Student: The target is a lipocalin-like domain-containing protein from Niabella: MSIVKHRFSLPQGMIPFLFLCITAGCSKDFFKPYSERIIGRWELYDTNKIGLGSSRIVYSEGSFQFSSDGSFFYTRRSGAQYAGTWRLKKYTVTVTNSEGQQSSEQKHSLLLSATNIEDQQVLAENFDDLNFTGTDRFKAEVSNNFNTVTYKFKRN
The starting design is an 89-residue minibinder: QEISLSFSFDKDKNGDLVGRFNLGSYSVSIPLKSTSEEQIDEIFSKAKENKKNLSEEQKQQAVLFLQALSFDDDKLFEKVIELKKELFQ

Here is the predicted structure of the unmutated complex.
């Protein structure tokens, strides 16, 4: 199936009103909240662990669909389908250096919960640190004291 | 020594999420909309008491439950971040 439409034009008499609704800001998603930027379909194309010990890796590949109503759909390459919810939160981490000076860092956490539509088994994960690495790419991490698992996503 | 740990989130009759947590003989059900600091502390206390008997995966699952339970409350979520550090020490 092809997507037939690209940008639609409106009758010229309506342009001044609609132009005021479209600001002349950056044409990129850079200024949008992460919860708006993540909307759409993404492919998990890389999962990597750094550090000691074992880690639970629940999501290793597949397609991730985030909808604006908070619904979440996940399809593995095997065809297994999961439905559930996503939530994203910004939070602050305080870091104290060796001289006792404190600084604040803001991070984004992504909570996924999904149930296999056939057998009702649950997959859940909280990604501690999510960052967009480009307009159509983001990276999410799950860390503990011993290791970090990094997940890389690209927009479809 | 092996000890069981599991959790789930289910909707009640009103569509509100309820978290259930099991650790050995300890079991609790907590509505997410009314989660309190005392309940977070209680669950963490049970995990800490069993720390030497929990696998790394089980510690991660206990933290995941607490993160999900506290996700909508900034103070509770920040508390869980600190508790995570303590559990893995």
């Amino acid at each position: 199936m092809s997507i037939v439409k690209h940008r639609f034009s409106l009758p010229q008499g309506m342009i001044p009103f609609l132009f005021l609704c479209i600001t002349a800001g950056c044409s990129k998603d850079f200024f949008k909240p992460y919860s708006e930027r993540i909307i759409g379909r993404w492919e998990l194309y890389d999962t990597n662990k750094i550090g000691l010990g074992s880690s639970r890796i629940v999501y290793s590949e597949g397609s991730f669909q985030f909808s604006s109503d908070g619904s979440f759909f996940y399809t593995r390459r095997s065809g297994a389908q999961y439905a559930g919810t996503w939530r994203l939160k910004k939070y602050t981490v305080t870091v104290t250096n060796s001289e006792g000076q404190q600084s604040s860092e803001q991070k984004h956490s992504l909570l996924l919960s999904a149930t296999n539509i056939e057998d009702q088994q649950v997959l859940a994960e909280n990604f501690d640190d999510l960052n967009f690495t480009g307009t159509d790419r983001f990276k999410a991490e799950v860390s503990n004291n011993f290791n970090t698992v990094t997940y890389k996503f690209k927009r479809n | 020594q092996e000890i069981s740990l599991s959790f789930s989130f289910d909707k009640d009759k009103n569509g509100d999420l309820v978290g259930r947590f099991n650790l050995g003989s300890y079991s609790v059900s907590i509505p997410l909309k009314s989660t309190s600091e005392e309940q977070i502390d209680e669950i963490f206390s049970k995990a800490k008491e069993n720390k030497k008997n929990l696998s790394e995966e089980q510690k991660q699952q206990a933290v995941l439950f607490l993160q999900a339970l506290s996700f909508d409350d900034d103070k509770l979520f920040e508390k869980v971040i600190e508790l995570k550090k303590e559990l893995f020490q």
Where do they meet?

Tutor: The binder's second and third helices lie against target strands carrying R87, K89, Y91, L111 and A124 to N126, and reach the loops around R56 and N145. Every structure and binding effect here is a computational call, not a measurement.

Student: How does the binder mutation K84Y affect the favourability of binding?

Tutor: It is predicted to fall sharply. K84, in helix 3, forms a salt bridge with target D128 and a hydrogen bond to the backbone of target S143. With tyrosine, the model cannot place the binder reliably, perhaps because a bulky neutral ring cannot replace that charged tip.

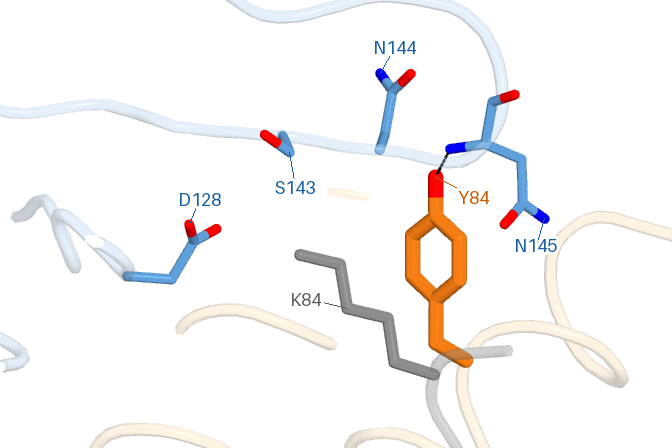
K84Y near target D128, S143, N144 and N145, with the old side chain gray, the new one orange and target residues blue. The close-ups each come from a single predicted structure, whose polar contacts are dashed; the text goes by what most predictions agree on, which may be fewer bonds.

Student: Is the F71A variant a poorer binder than the running best?

Tutor: Yes, far poorer in the prediction. F71, in helix 2, rests against target R87, L88, K89, S109 and L111. Alanine yields no dependable complex, suggesting that the ring anchors the interface.

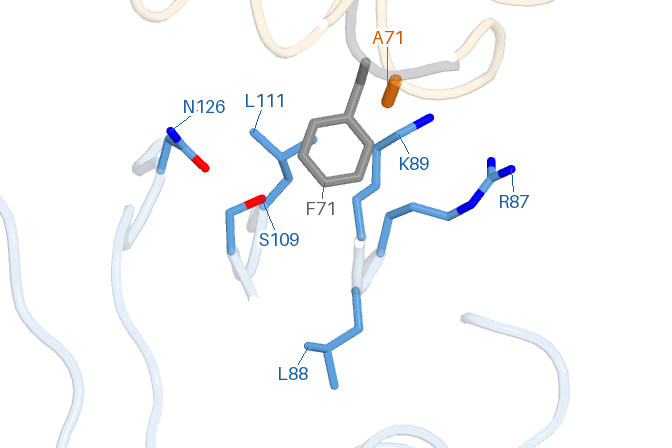
F71A with target R87, L88, K89, S109 and L111.

Student: Would E56L be worth keeping?

Tutor: Yes, predicted binding improves, and it becomes the running best. The helix 2 glutamate only grazes target F146, whereas leucine packs against target G53 and F146, and binder F88 also reaches F146. A nonpolar side chain probably suits that aromatic neighbour.

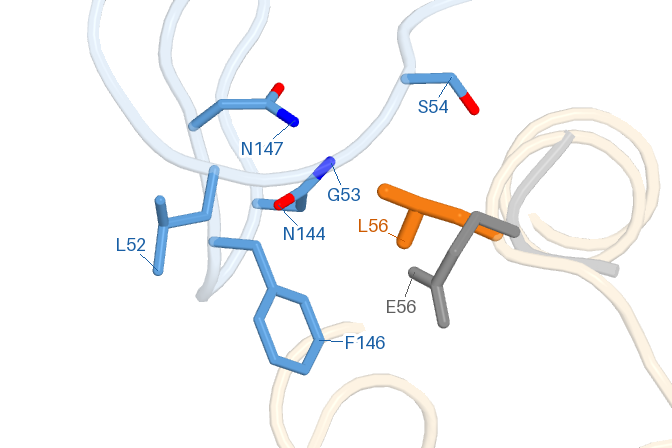
E56L with target G53, F146 and their neighbours.

Student: Is L56N then a gain or a loss?

Tutor: A predicted loss. Asparagine merely brushes the target loops where leucine packs. Binder Q60 gains a hydrogen bond to target S55, but that apparently cannot replace the hydrophobic contact. Leucine stays.

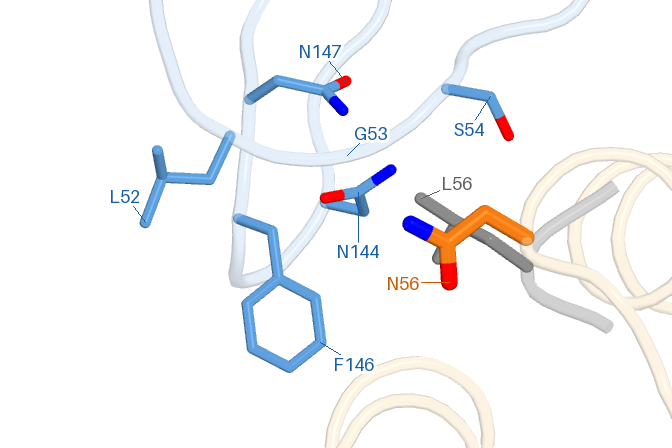
L56N with target L52, G53, S54 and F146.

Student: Which way does Q61I shift affinity?

Tutor: Upward, the model says, so it joins the running best. In helix 2, glutamine hardly reaches target R56, while isoleucine packs against it, plausibly using the arginine's hydrocarbon stem. Binder Q60 also gains a hydrogen bond to target S55.

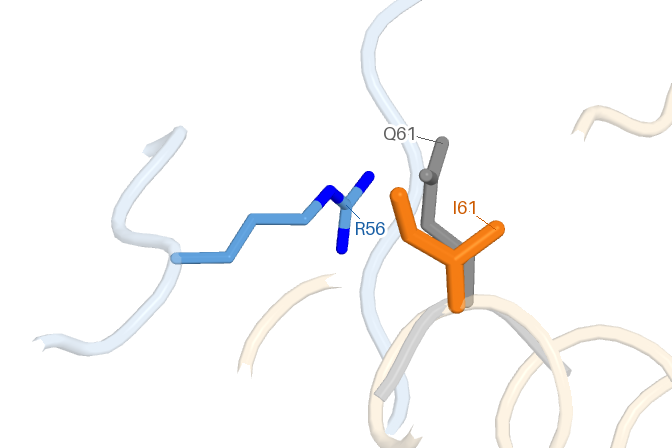
Q61I beside target R56.

Student: What does D73S do to the favourability of binding?

Tutor: It goes down in the prediction. Aspartate and serine alike only skim target K89 from the loop between helices 2 and 3, so the contacts do not explain the decline.

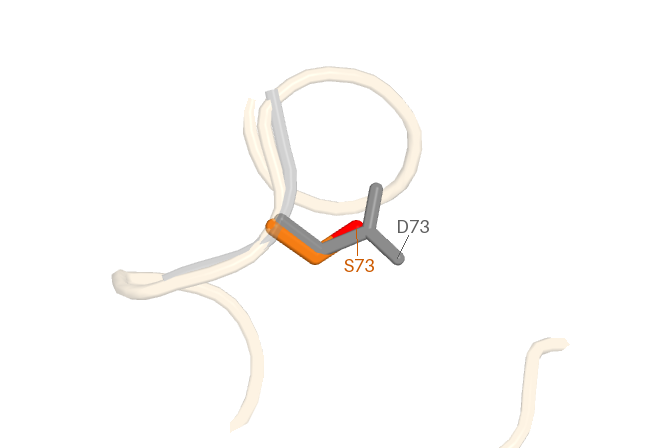
D73S, with no target residue close enough to be drawn.

Student: Is the D74N variant a poorer binder than the running best?

Tutor: Yes, it is predicted to be. At the start of helix 3, the salt bridge with target K89 becomes a neutral hydrogen bond, and binder I61 loses its packing on target R56. The shape is nearly unchanged, so the charge probably matters.

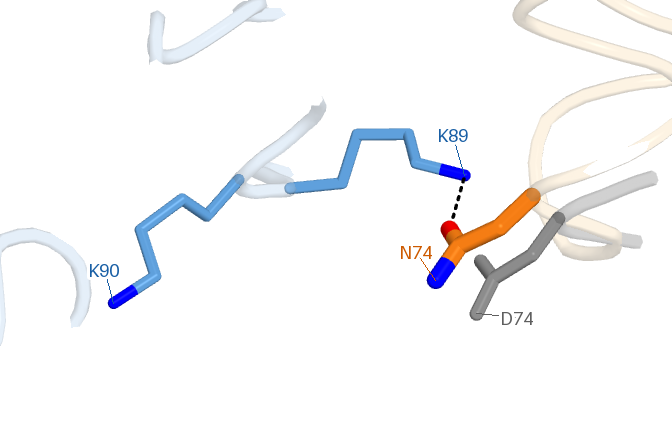
D74N near target K89 and K90.

Student: Would D73E be worth adopting?

Tutor: No, computed binding declines steeply. Glutamate keeps the charge but has no lasting contact with the target. Losing a faint touch on target K89 hardly explains that. Since serine also fares worse, aspartate may help shape the binder's loop.

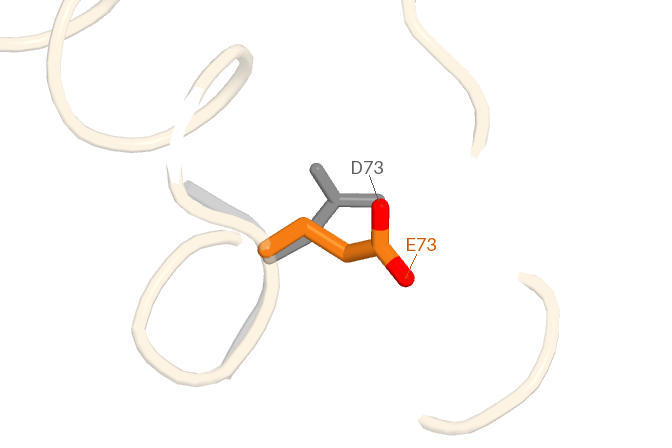
D73E, with no target residue near enough to appear.

Student: Do you see Q67Y as a gain or a loss?

Tutor: A loss, as modelled. Q67, in helix 2, both packs on target N126 and hydrogen-bonds to it. Tyrosine keeps only the packing, so the amide's pairing seems more useful than extra bulk.

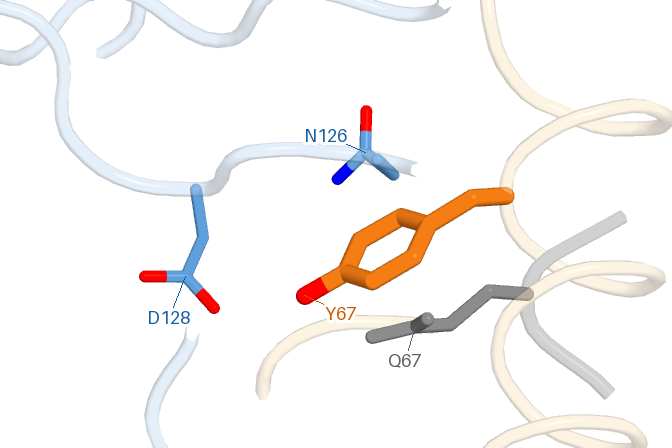
Q67Y near target N126 and D128.

Student: Predict the direction of affinity with binder F88L.

Tutor: Likely downward. At the end of helix 3, phenylalanine spans target N144, N145 and F146, while leucine packs only on N144. Binder L56 also loses target G53, and binder Q60 loses its hydrogen bonds to target S55 and R56. The broad ring may steady this whole end of the interface.

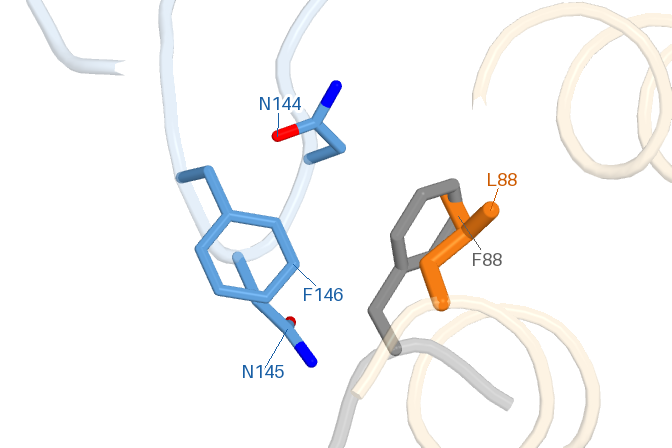
F88L with target N144, N145 and F146.

Student: How does L64V affect the favourability of binding?

Tutor: The prediction barely moves, so leucine stays. In helix 2, valine keeps target A124 and E125 but loses N126. Binder F7 and A68 gain packing on target A124 and L111 respectively, and binder Q60 swaps its hydrogen bond from target S55 to E125. These shifts may cancel out.

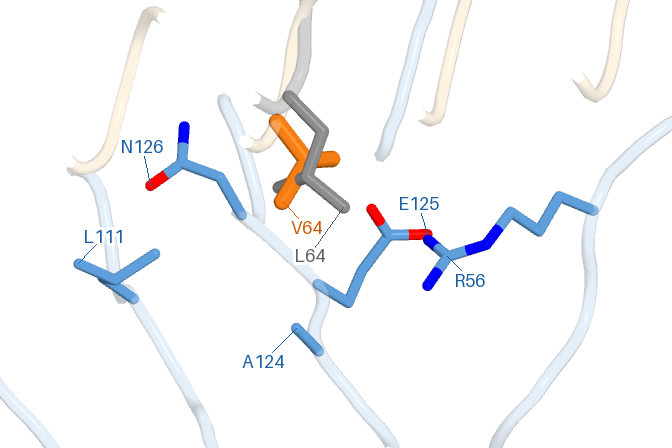
L64V with target A124, E125 and N126.

Student: Is the binder's Q89R variant poorer than the running best?

Tutor: No, it is predicted to be about equivalent, and is not carried forward. Either side chain at this final position only brushes target N145, so the added charge seems to find no partner.

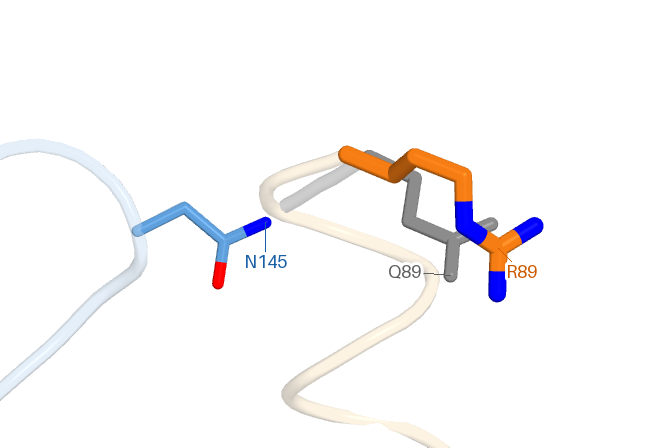
Q89R beside target N145.

Student: Would I81V be worth keeping?

Tutor: Yes, modelled binding improves, making this the running best. Both residues pack on target Y91 from helix 3, but with valine, binder E78 gains a hydrogen bond to the backbone of target T92. The smaller side chain may let the helix settle closer.

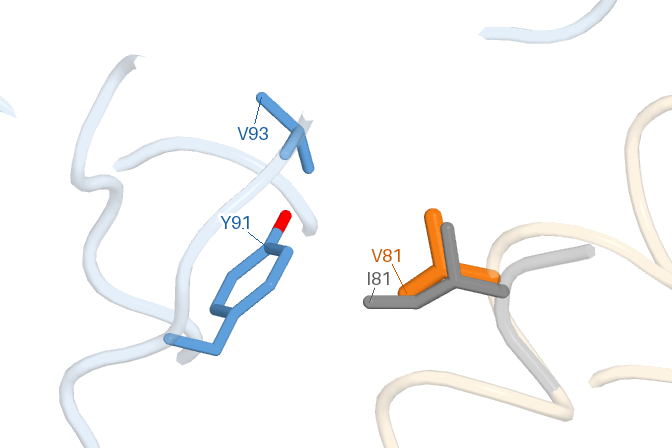
I81V near target Y91 and V93.

Student: Is D72L a gain or a loss?

Tutor: A large predicted loss. D72, in the loop after helix 2, forms a salt bridge with target R87. Leucine cannot pair with that charge, and no trustworthy binding arrangement emerges.

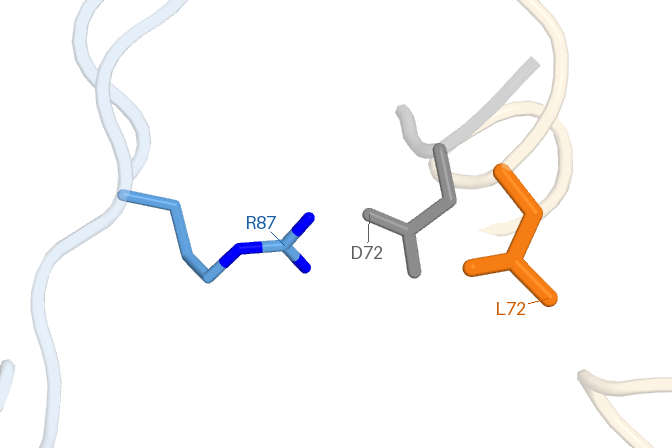
D72L laid onto the earlier design's pose, beside target R87.

Student: Which way does F71Y move affinity?

Tutor: Neither way appreciably, by the prediction, so phenylalanine stays. Tyrosine keeps most of the ring's packing and adds hydrogen bonds to target S109 and the backbone of target R87. However, packing on target L88 goes, as does binder Q67's hydrogen bond to target D128, which may offset the gains.

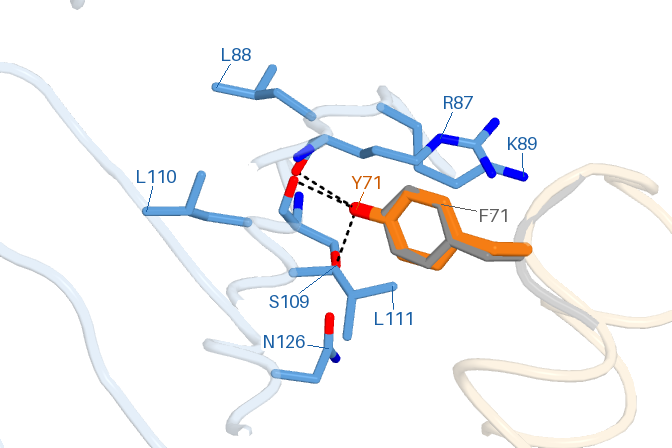
F71Y with target R87, L88, K89, S109 and L111.

Student: How does D72Q affect the favourability of binding?

Tutor: Computed favourability drops steeply. Glutamine makes only glancing contact with target R87 and K89, and the salt bridge is gone. So are the hydrogen bonds from binder Q60 to target S55 and from binder F88's backbone to target N145. Taken with leucine, this suggests that the position needs negative charge, beyond mere polarity.

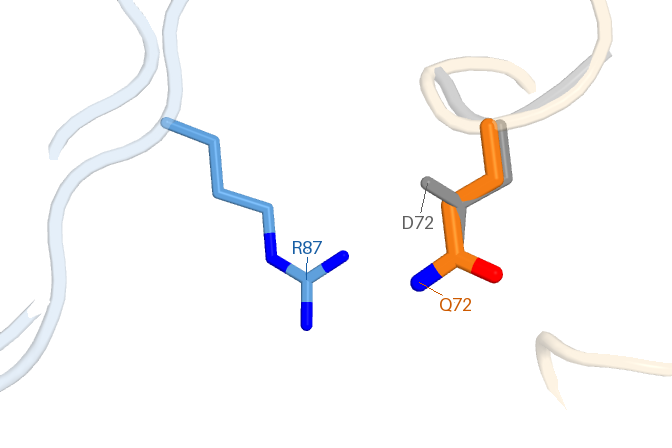
D72Q beside target R87.

Student: Is the F71N variant a poorer binder than the running best?

Tutor: Yes, it is expected to be much poorer. The ring's packing across the target strands gives way to no reliable pose at all. Since alanine fares similarly and tyrosine holds up, a large aromatic surface appears to be what counts.

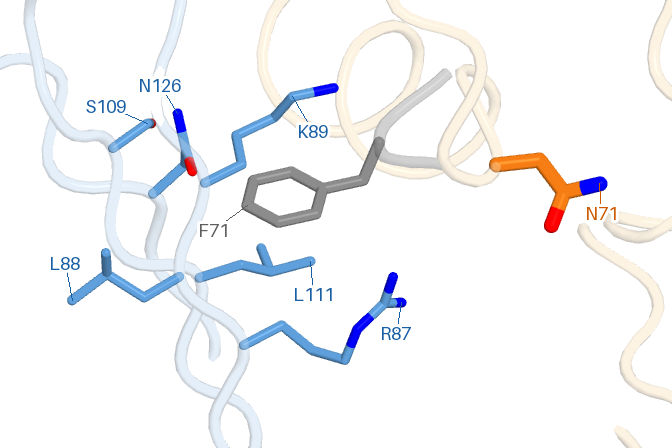
F71N laid onto the earlier design's pose, with target R87, K89, S109 and L111.

Student: Which design is best overall?

Tutor: The one carrying E56L + Q61I + I81V, which has a confidently modelled interface and far better predicted binding than the start. Its sequence is: QEISLSFSFDKDKNGDLVGRFNLGSYSVSIPLKSTSEEQIDEIFSKAKENKKNLSLEQKQIAVLFLQALSFDDDKLFEKVVELKKELFQ

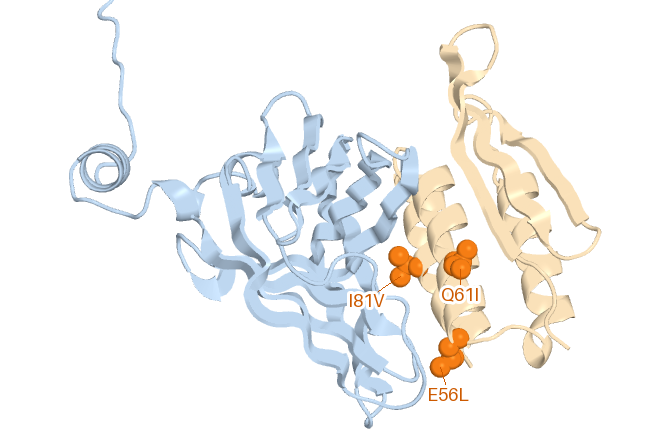
The final complex, with the target pale blue, the binder pale orange and side chains that differ from the start as orange spheres.

Student: What does this target want from a binder?

Tutor: The predictions favor an aromatic ring at binder position 71, lying across the target strands around K89 and L111, supported by complementary charges: binder D72 against target R87, binder D74 against target K89, and binder K84 against target D128. They also favor binder F88 on the target's N144 to F146 stretch, a hydrogen-bonding glutamine at binder 67 beside target N126, and aspartate at binder 73, though its role is unclear.

Nonpolar residues do well at binder 56, beside target F146, and binder 61, beside target R56. Valine is preferred to isoleucine at binder 81, against target Y91, while binder 64 and 89 tolerate the swaps tried. The predictions argue against neutralising the salt bridges, replacing the rings at binder 71 or 88 with smaller groups, or putting a polar residue at binder 56.